# Notes on a nanobody against the bacterial protein RecX

## The surface being covered

The target is RecX, a bacterial regulatory protein known for modulating the recombinase RecA; the chain used here may be only one domain of it. The binder is a nanobody, a single antibody domain that reaches its target mainly through three loops, CDR1 to CDR3. Both chains are numbered sequentially from the first residue shown, so the nanobody numbers follow no antibody scheme.

Target sequence: MKDKFKNPIPELVPDEVYIRLKEQNIIDEKAVRDYLIRKKFRELRSQKISAGDAIDYIREEYPYLQFDTIRKIVYQINKSNFS

Starting nanobody sequence: QVQLVESGGGLVQAGDSLRLSCAASGRLLYVFDVGWFRQALGKEREFVAVITSGDGSTYYTDSVKGRFTISRDNAKNTVYLQMNSLKPEDTAVYYCARRGLFAIYPYYSPEGYGYWGQGTQVTVSS

Folding the sequences together gives this model.
């Protein structure tokens, strides 16, 4: 099992493609993280979880991100997500 | 803080039934995949069953299919494992575990689970 190269976004790119991009260091890891956070937030909201609780659930898995940081990510308040 | 507490273990005879409970505080379990694992003396922890978030699909290891049923009661924030037709080889410590929201490992792999209960002993005598 090649855990180092597991594809976190199989709905967007095939595994083989993701692995090649990762090996070439051209994956924007911050953008991938933010995409996953937004996707999970939408899923939690569809399950009637409050926005605050959803952000707190996400923070359990990303404890180094502050609440306000995740809030900005999930509402796309700051276009400079690539800064 | 998330705490998972198992209960319902005990000593029973082969053929008997038991129901294990996994109660949580702090977080709603139905938001997460919740699984049961077991560890027999001298063996590695192995997957038993999982109930998925959302539609509540269930999956089982082959040795328990038809005998064990995983379910949940959202009002009590509790997941259950109904164990019927118990066999001596089912003897183990049973753990409930909550799968990470972003786990990339399969549901049967312990690495994808971030929170574990303390375990409850099930002993099945012949």

Everything below, structures and outcomes alike, was computed: none of these nanobodies was made or tested, and the effects on binding are predictions.

The nanobody covers a mostly helical surface of RecX. At its centre is a greasy patch formed by target residues L36, I37, L44, Y57 and I58, with Y62 alongside. Charge surrounds it: acidic D56, E60 and E61, and basic K40. A flexible stretch, K6 to P8, lies at one edge.

In the starting design, binder F102 in CDR3 sat against L36, I37, K40, I58, E61 and Y62. Its neighbour L101 packed against K40, Y57 and E61. Binder R27 in CDR1 and R98 in CDR3 both formed salt bridges with E60, and V31 in CDR1 rested on L44, I49 and Y57.

Each variant below was built on the working design, meaning the best one so far, and compared with it.

## The CDR1 edge and the K6–P8 loop

The first variant was L28P/I104L, one replacement in CDR1 and one in CDR3. It ranked better and became the working design. L28 had made a backbone hydrogen bond to target Y57; P28 packed against that ring instead. At position 104, isoleucine had touched only K6, while leucine reached both K6 and P8. Binder R27 also gained a salt bridge with D56, and F32 lost its contact with Y57. The wider nonpolar contact at 104 may have helped, but the two replacements came together and their shares cannot be separated.

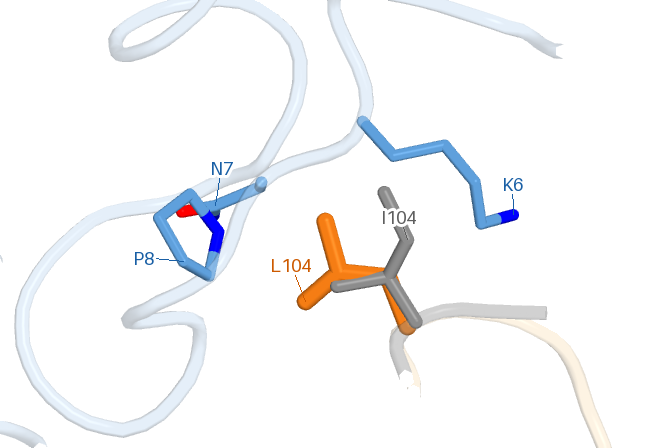
Close-up of I104L, with the old side chain in gray, the new one in orange and target residues K6, N7 and P8 in blue. Throughout, dashed lines are the polar contacts of just the one model drawn; only those that persist from model to model count as bonds in the text.

## The greasy patch under F102

The next variant, F102Y, added a single hydroxyl group to the ring at the centre of CDR3. It ranked far worse, and the working design stayed as it was. F102 had been packed among L36, I37, K40, I58, E61 and Y62. With tyrosine, the predicted complex did not settle into an arrangement that could be trusted, so there were no new contacts to read. A plausible inference is that a polar hydroxyl is poorly suited to such a nonpolar site.

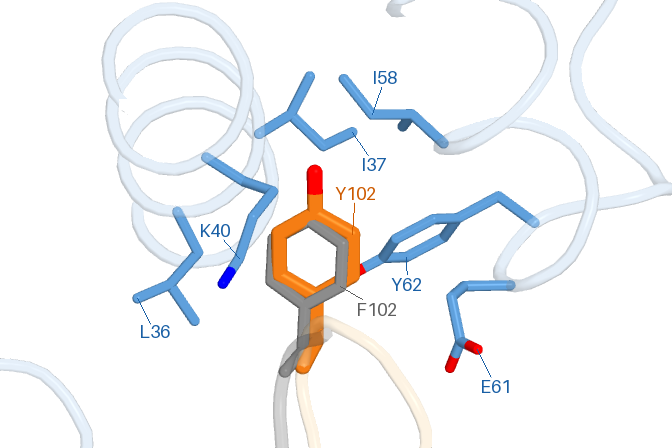
Close-up of F102Y with target residues L36, I37, K40, I58, E61 and Y62.

F102V/L104I then combined a smaller side chain at 102 with a return to isoleucine at 104. This ranked far worse and was not kept. Neither new residue could be placed reliably against RecX. Valine is much smaller than phenylalanine and has no ring, so it probably could not fill the same space. The pair was tried together, though, so the damage cannot be assigned to one residue, even if isoleucine at 104 had been present in the starting design.

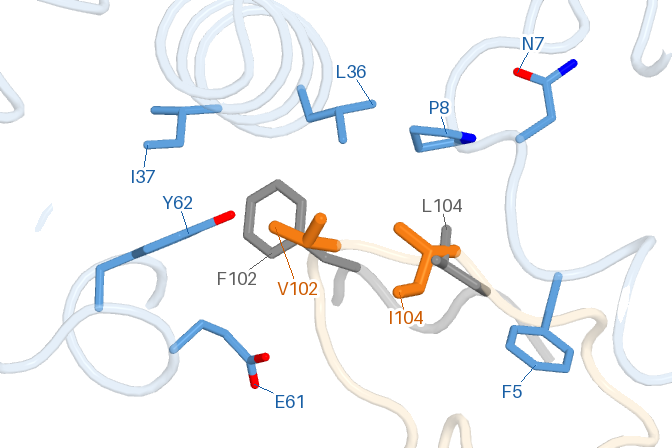
Close-up of F102V/L104I with target residues F5, N7, P8, L36, I37, E61 and Y62.

## The charged edge at D3 and K6

Y105D replaced a large aromatic residue near the end of CDR3 with a small acidic one. The variant ranked better, so D105 was carried forward. Y105 had packed against target K6. D105 formed a salt bridge with K6 instead, although it also lay close to D3, which carries the same negative charge. The attraction to K6 may have outweighed that repulsion, but this variant alone could not show whether the gain came from adding the acid or from removing the tyrosine.

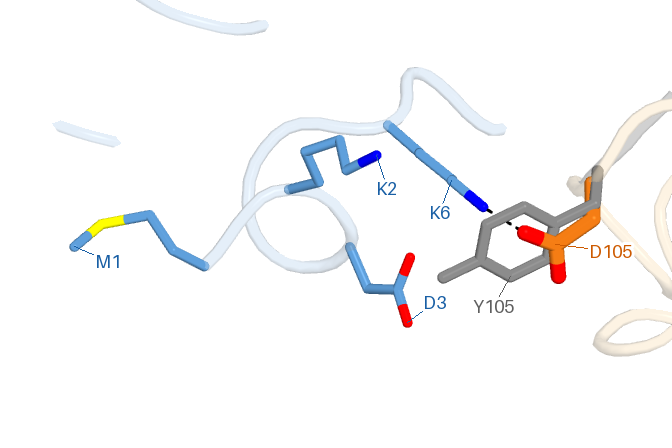
Close-up of Y105D with target residues M1, K2, D3 and K6.

## L101 beside Y57

L101I kept the side chain nonpolar and the same size, changing only where it branches. It ranked worse, and leucine was retained. L101 had packed against K40, Y57 and E61, with backbone hydrogen bonds to K40 and E61. I101 kept the packing and added I58, but lost the backbone bond to E61. That loss may account for the result, since greasy contact was not lacking.

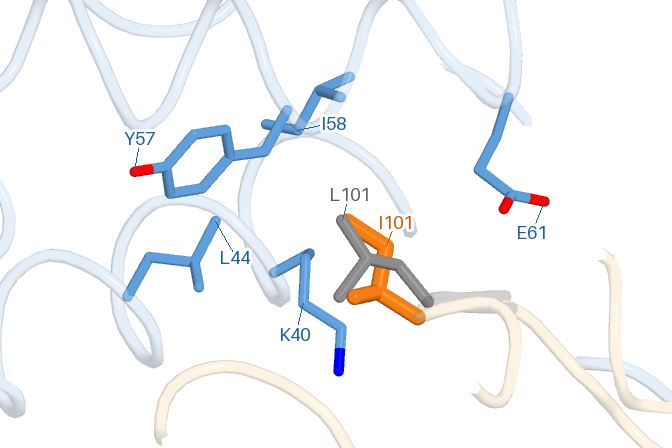
Close-up of L101I with target residues K40, L44, Y57, I58 and E61.

A larger nonpolar residue followed at the same place: L101F. It ranked about the same as the working design, which was left unchanged. F101 still packed against K40, Y57 and E61 and extended to L44. It kept its backbone bond to E61 but not the one to K40, while neighbouring F102 gained a backbone bond to E61. These exchanges may roughly have cancelled out, suggesting that the site has room for an aromatic ring.

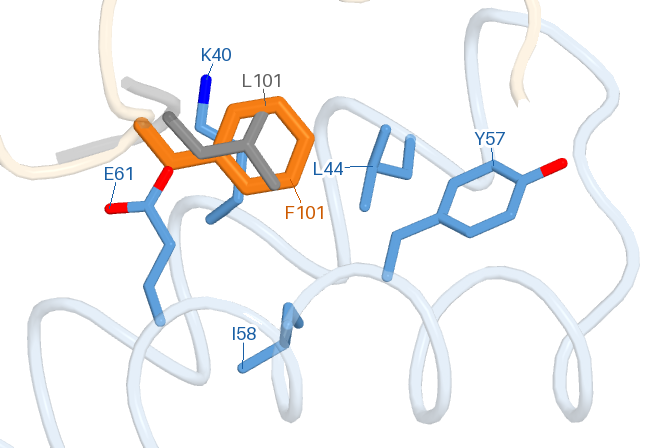
Close-up of L101F with target residues K40, L44, Y57, I58 and E61.

## The acidic helix and its neighbours

R27V removed a positive charge from CDR1. The variant ranked worse, and R27 stayed. The arginine had formed salt bridges with target D56 and E60 while packing on Y57 and E60. Valine kept only the contact with Y57. Losing the positive charge opposite two acidic residues is the likeliest reason.

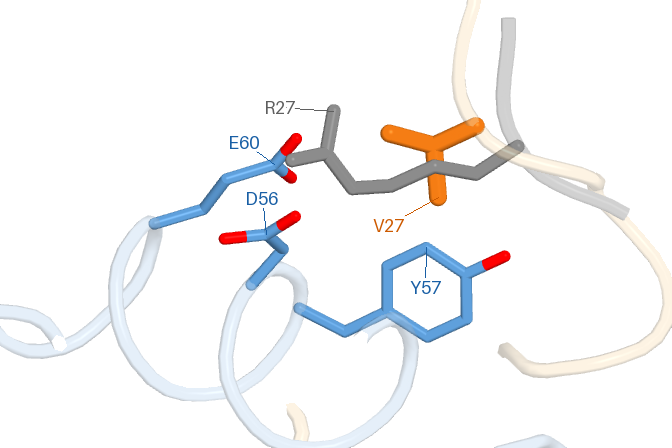
Close-up of R27V with target residues D56, Y57 and E60.

D105G returned to the charged edge and stripped the side chain away. It ranked about the same, so D105 remained by default. The salt bridge with K6 disappeared, as did the crowding of like charge near D3, leaving only a faint contact with K6. The predicted benefit of that salt bridge therefore appears small, and part of the earlier gain from Y105D may have come from losing the bulky tyrosine.

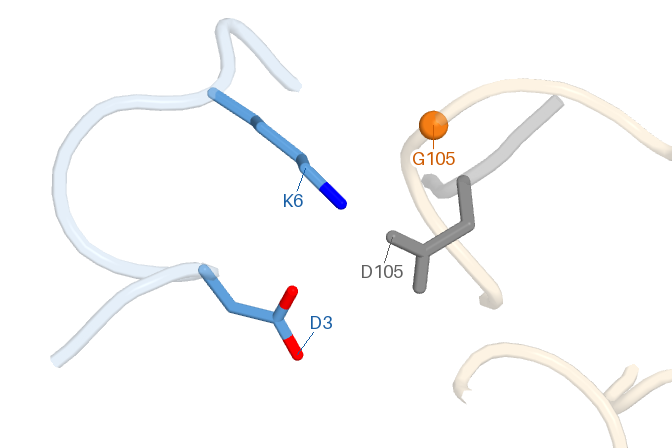
Close-up of D105G with target residues D3 and K6.

L101K placed a long, positively charged side chain beside Y57. It ranked far worse and was dropped. L101 had packed on K40, Y57 and E61, but no dependable placement emerged for K101. Target K40 carries the same charge, so repulsion, along with the loss of a nonpolar side chain, is a reasonable suspicion. Nearby E61 evidently did not compensate.

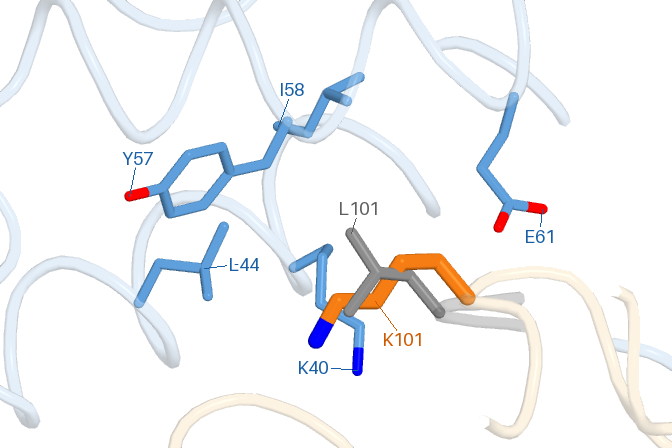
Close-up of L101K, with the variant laid onto the earlier design's pose, and target residues K40, L44, Y57, I58 and E61.

R27L tested a longer nonpolar residue than valine in CDR1. It too ranked worse, and the arginine was kept. Unlike V27, L27 still packed against both Y57 and E60, but the salt bridges with D56 and E60 were gone. Since recovering the packing did not rescue the ranking, charge again looks like the missing ingredient.

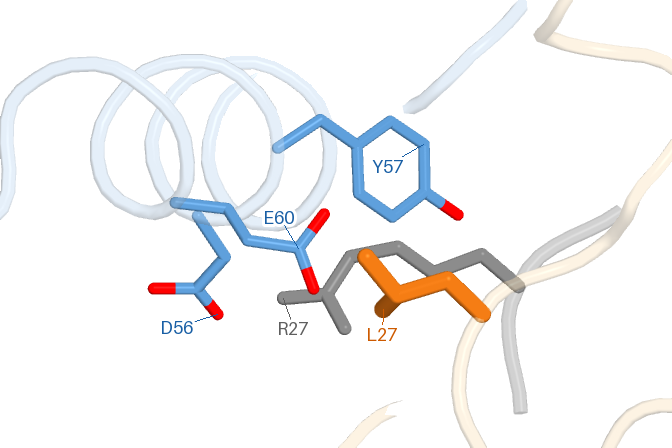
Close-up of R27L with target residues D56, Y57 and E60.

L101Q/F102Y made both neighbouring CDR3 residues more polar. It ranked far worse, and the working design was unchanged. Neither Q101 nor Y102 could be positioned with confidence. F102Y had already ranked far worse alone, so this pair says little about glutamine itself. The result is at least consistent with a nonpolar patch that accepts polar groups badly.

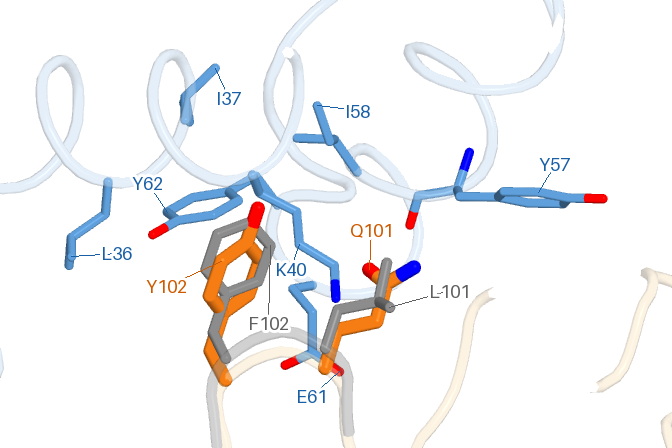
Close-up of L101Q/F102Y with target residues L36, I37, K40, Y57, I58, E61 and Y62.

L101Y differed from the tolerated L101F by one hydroxyl. It ranked far worse and was not adopted. The contacts give little warning of this: Y101 packed on K40, L44, Y57 and E61 and kept its backbone bond to E61, much as F101 had, while binder V31 gained a contact with Q47. The added hydroxyl is the obvious suspect, perhaps because its polarity is unwelcome there, but the contacts do not show how it does harm.

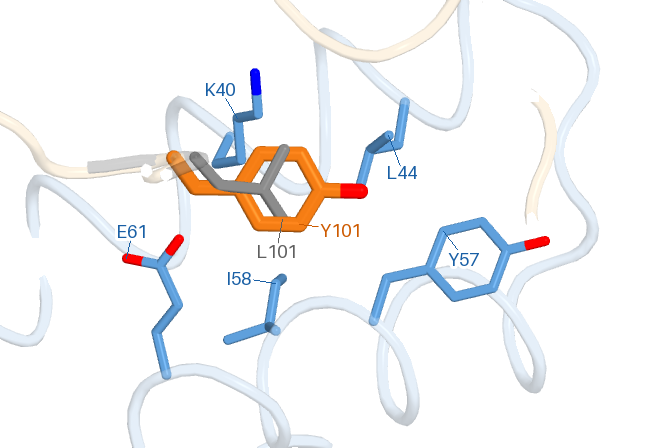
Close-up of L101Y with target residues K40, L44, Y57, I58 and E61.

## CDR1 and the rim around E60

F32Y added a hydroxyl in CDR1, at a residue with no steady contact with RecX. The variant ranked better and became the working design. Y32 itself made only faint contact with Y57 and E60. Elsewhere, binder Y115 in CDR3 gained a hydrogen bond to E60. A more polar side chain may suit this charged rim, but such slight contacts explain the improvement only in part.

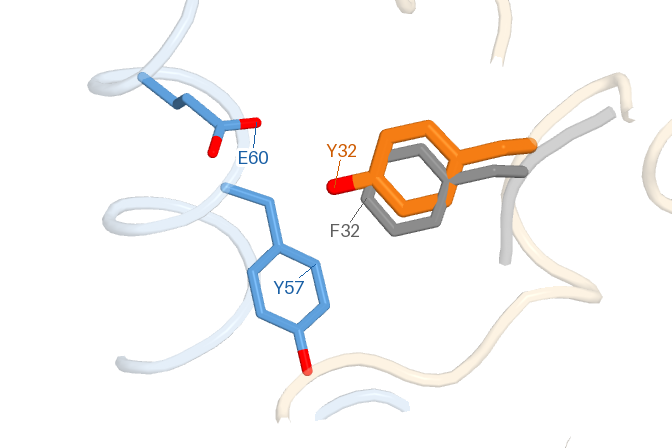
Close-up of F32Y with target residues Y57 and E60.

With Y32 in place, L101Y was tried again. It still ranked far worse, and L101 stayed. The contacts repeated the earlier pattern: packing extended to L44, the backbone bond to E61 survived, and V31 touched Q47. The penalty therefore did not depend on having phenylalanine at 32. The hydroxyl remains the likeliest cause, again without a visible clash or lost contact to confirm it.

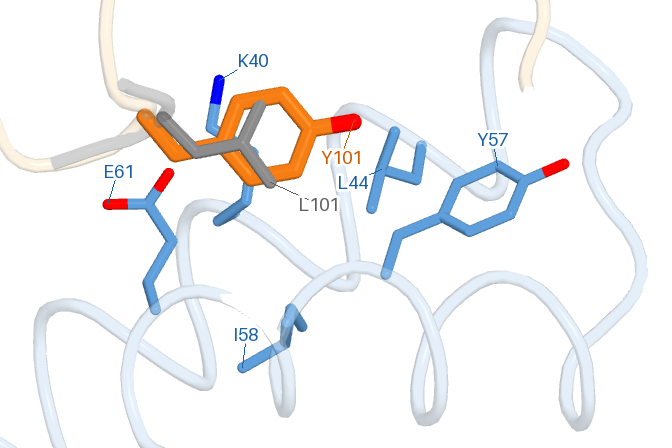
Close-up of L101Y, in the design carrying Y32, with target residues K40, L44, Y57, I58 and E61.

S53L/P106R changed CDR2 and the far part of CDR3 together. The variant ranked worse and was set aside. S53 had lightly touched Q47; L53 packed against E43 instead. P106 had brushed K6, whereas R106 found no lasting contact. Y32 gained a hydrogen bond to E60, but V31 lost its packing on L44. A nonpolar leucine gains little from a charged glutamate, which may have contributed, but the two replacements cannot be judged separately.

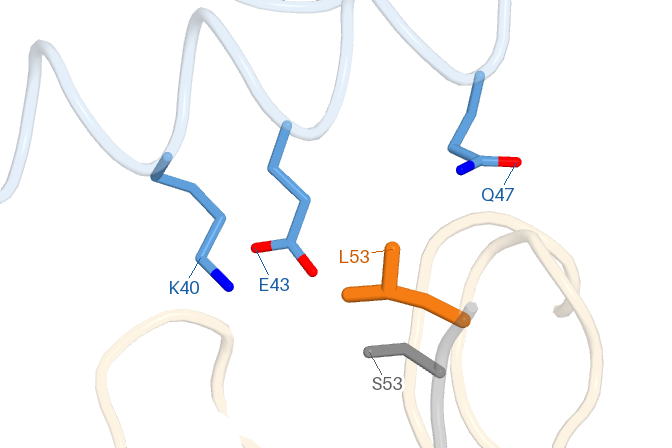
Close-up of S53L with target residues K40, E43 and Q47.

F102Y was also repeated in the design carrying Y32. Once more it ranked far worse, and F102 was retained. This time the contacts could be read. The tyrosine side chain formed a hydrogen bond to the backbone of L36 and packed on L36, K40, E61 and Y62, but contact with I37 and I58 was lost. The new bond apparently did not repay the lost nonpolar packing.

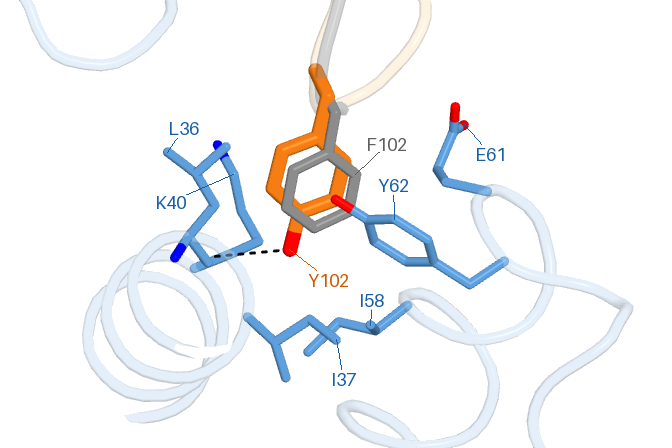
Close-up of F102Y, in the design carrying Y32, with target residues L36, I37, K40, I58, E61 and Y62.

G54P/D105E paired a CDR2 replacement with a longer acid in CDR3. It ranked about the same, and the working design was kept. P54 packed on E43 and Q47, where G54 had only grazed Q47, and Y30 and S53 gained hydrogen bonds to Q47. Against that, E105 lost the salt bridge with K6, and R27 lost the one with D56. Gains and losses may have balanced, though the pairing hides each residue's share.

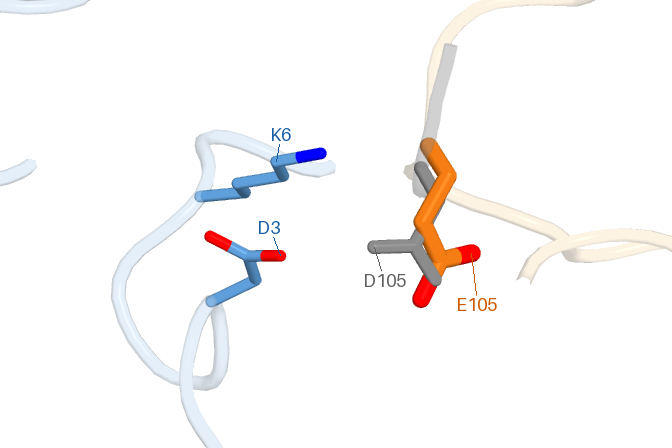
Close-up of D105E with target residues D3 and K6.

## The design that came out ahead

The best design carries L28P, F32Y, I104L and Y105D. It is predicted to rank far better than the starting nanobody, with a confidently modelled interface.

Best nanobody sequence: QVQLVESGGGLVQAGDSLRLSCAASGRPLYVYDVGWFRQALGKEREFVAVITSGDGSTYYTDSVKGRFTISRDNAKNTVYLQMNSLKPEDTAVYYCARRGLFALDPYYSPEGYGYWGQGTQVTVSS

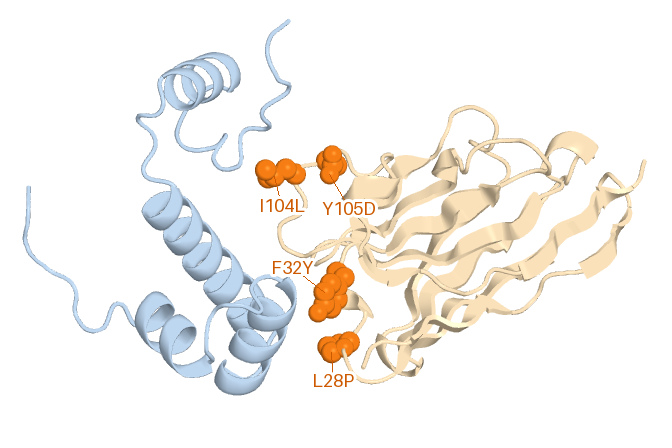
The whole complex, with the target in pale blue, the binder in pale orange and the side chains that differ from the start shown as orange spheres.

## What this target wants from a binder

The predictions favor a nonpolar centre with charge-matched edges. Position 102 is the clearest case: keep phenylalanine, which fills the patch around L36, I37, I58 and Y62. Tyrosine ranked far worse each time, and valine did so in a paired variant.

At 101, beside Y57, the predictions favor leucine, with phenylalanine about equal. Isoleucine was worse, and lysine and tyrosine far worse, so polar or charged groups are best avoided. Good-looking contacts are no guarantee here, as tyrosine showed.

At 27, they favor arginine facing D56 and E60; nonpolar substitutes ranked worse even when packing survived. R98 also pairs with E60, but it was never varied, so its importance is untested.

At 105, near K6 and D3, aspartate was better than tyrosine, yet glycine did about as well. A small residue seems sufficient, and the salt bridge optional. Tyrosine at 32 is favored over phenylalanine, for reasons only partly visible.

Proline at 28 and leucine at 104 are supported as a pair, not individually. Around E43 and Q47, the CDR2 evidence is weaker still: leucine at 53 was worse alongside another replacement, and proline at 54 was neutral in similar company. Neither offers a firm rule.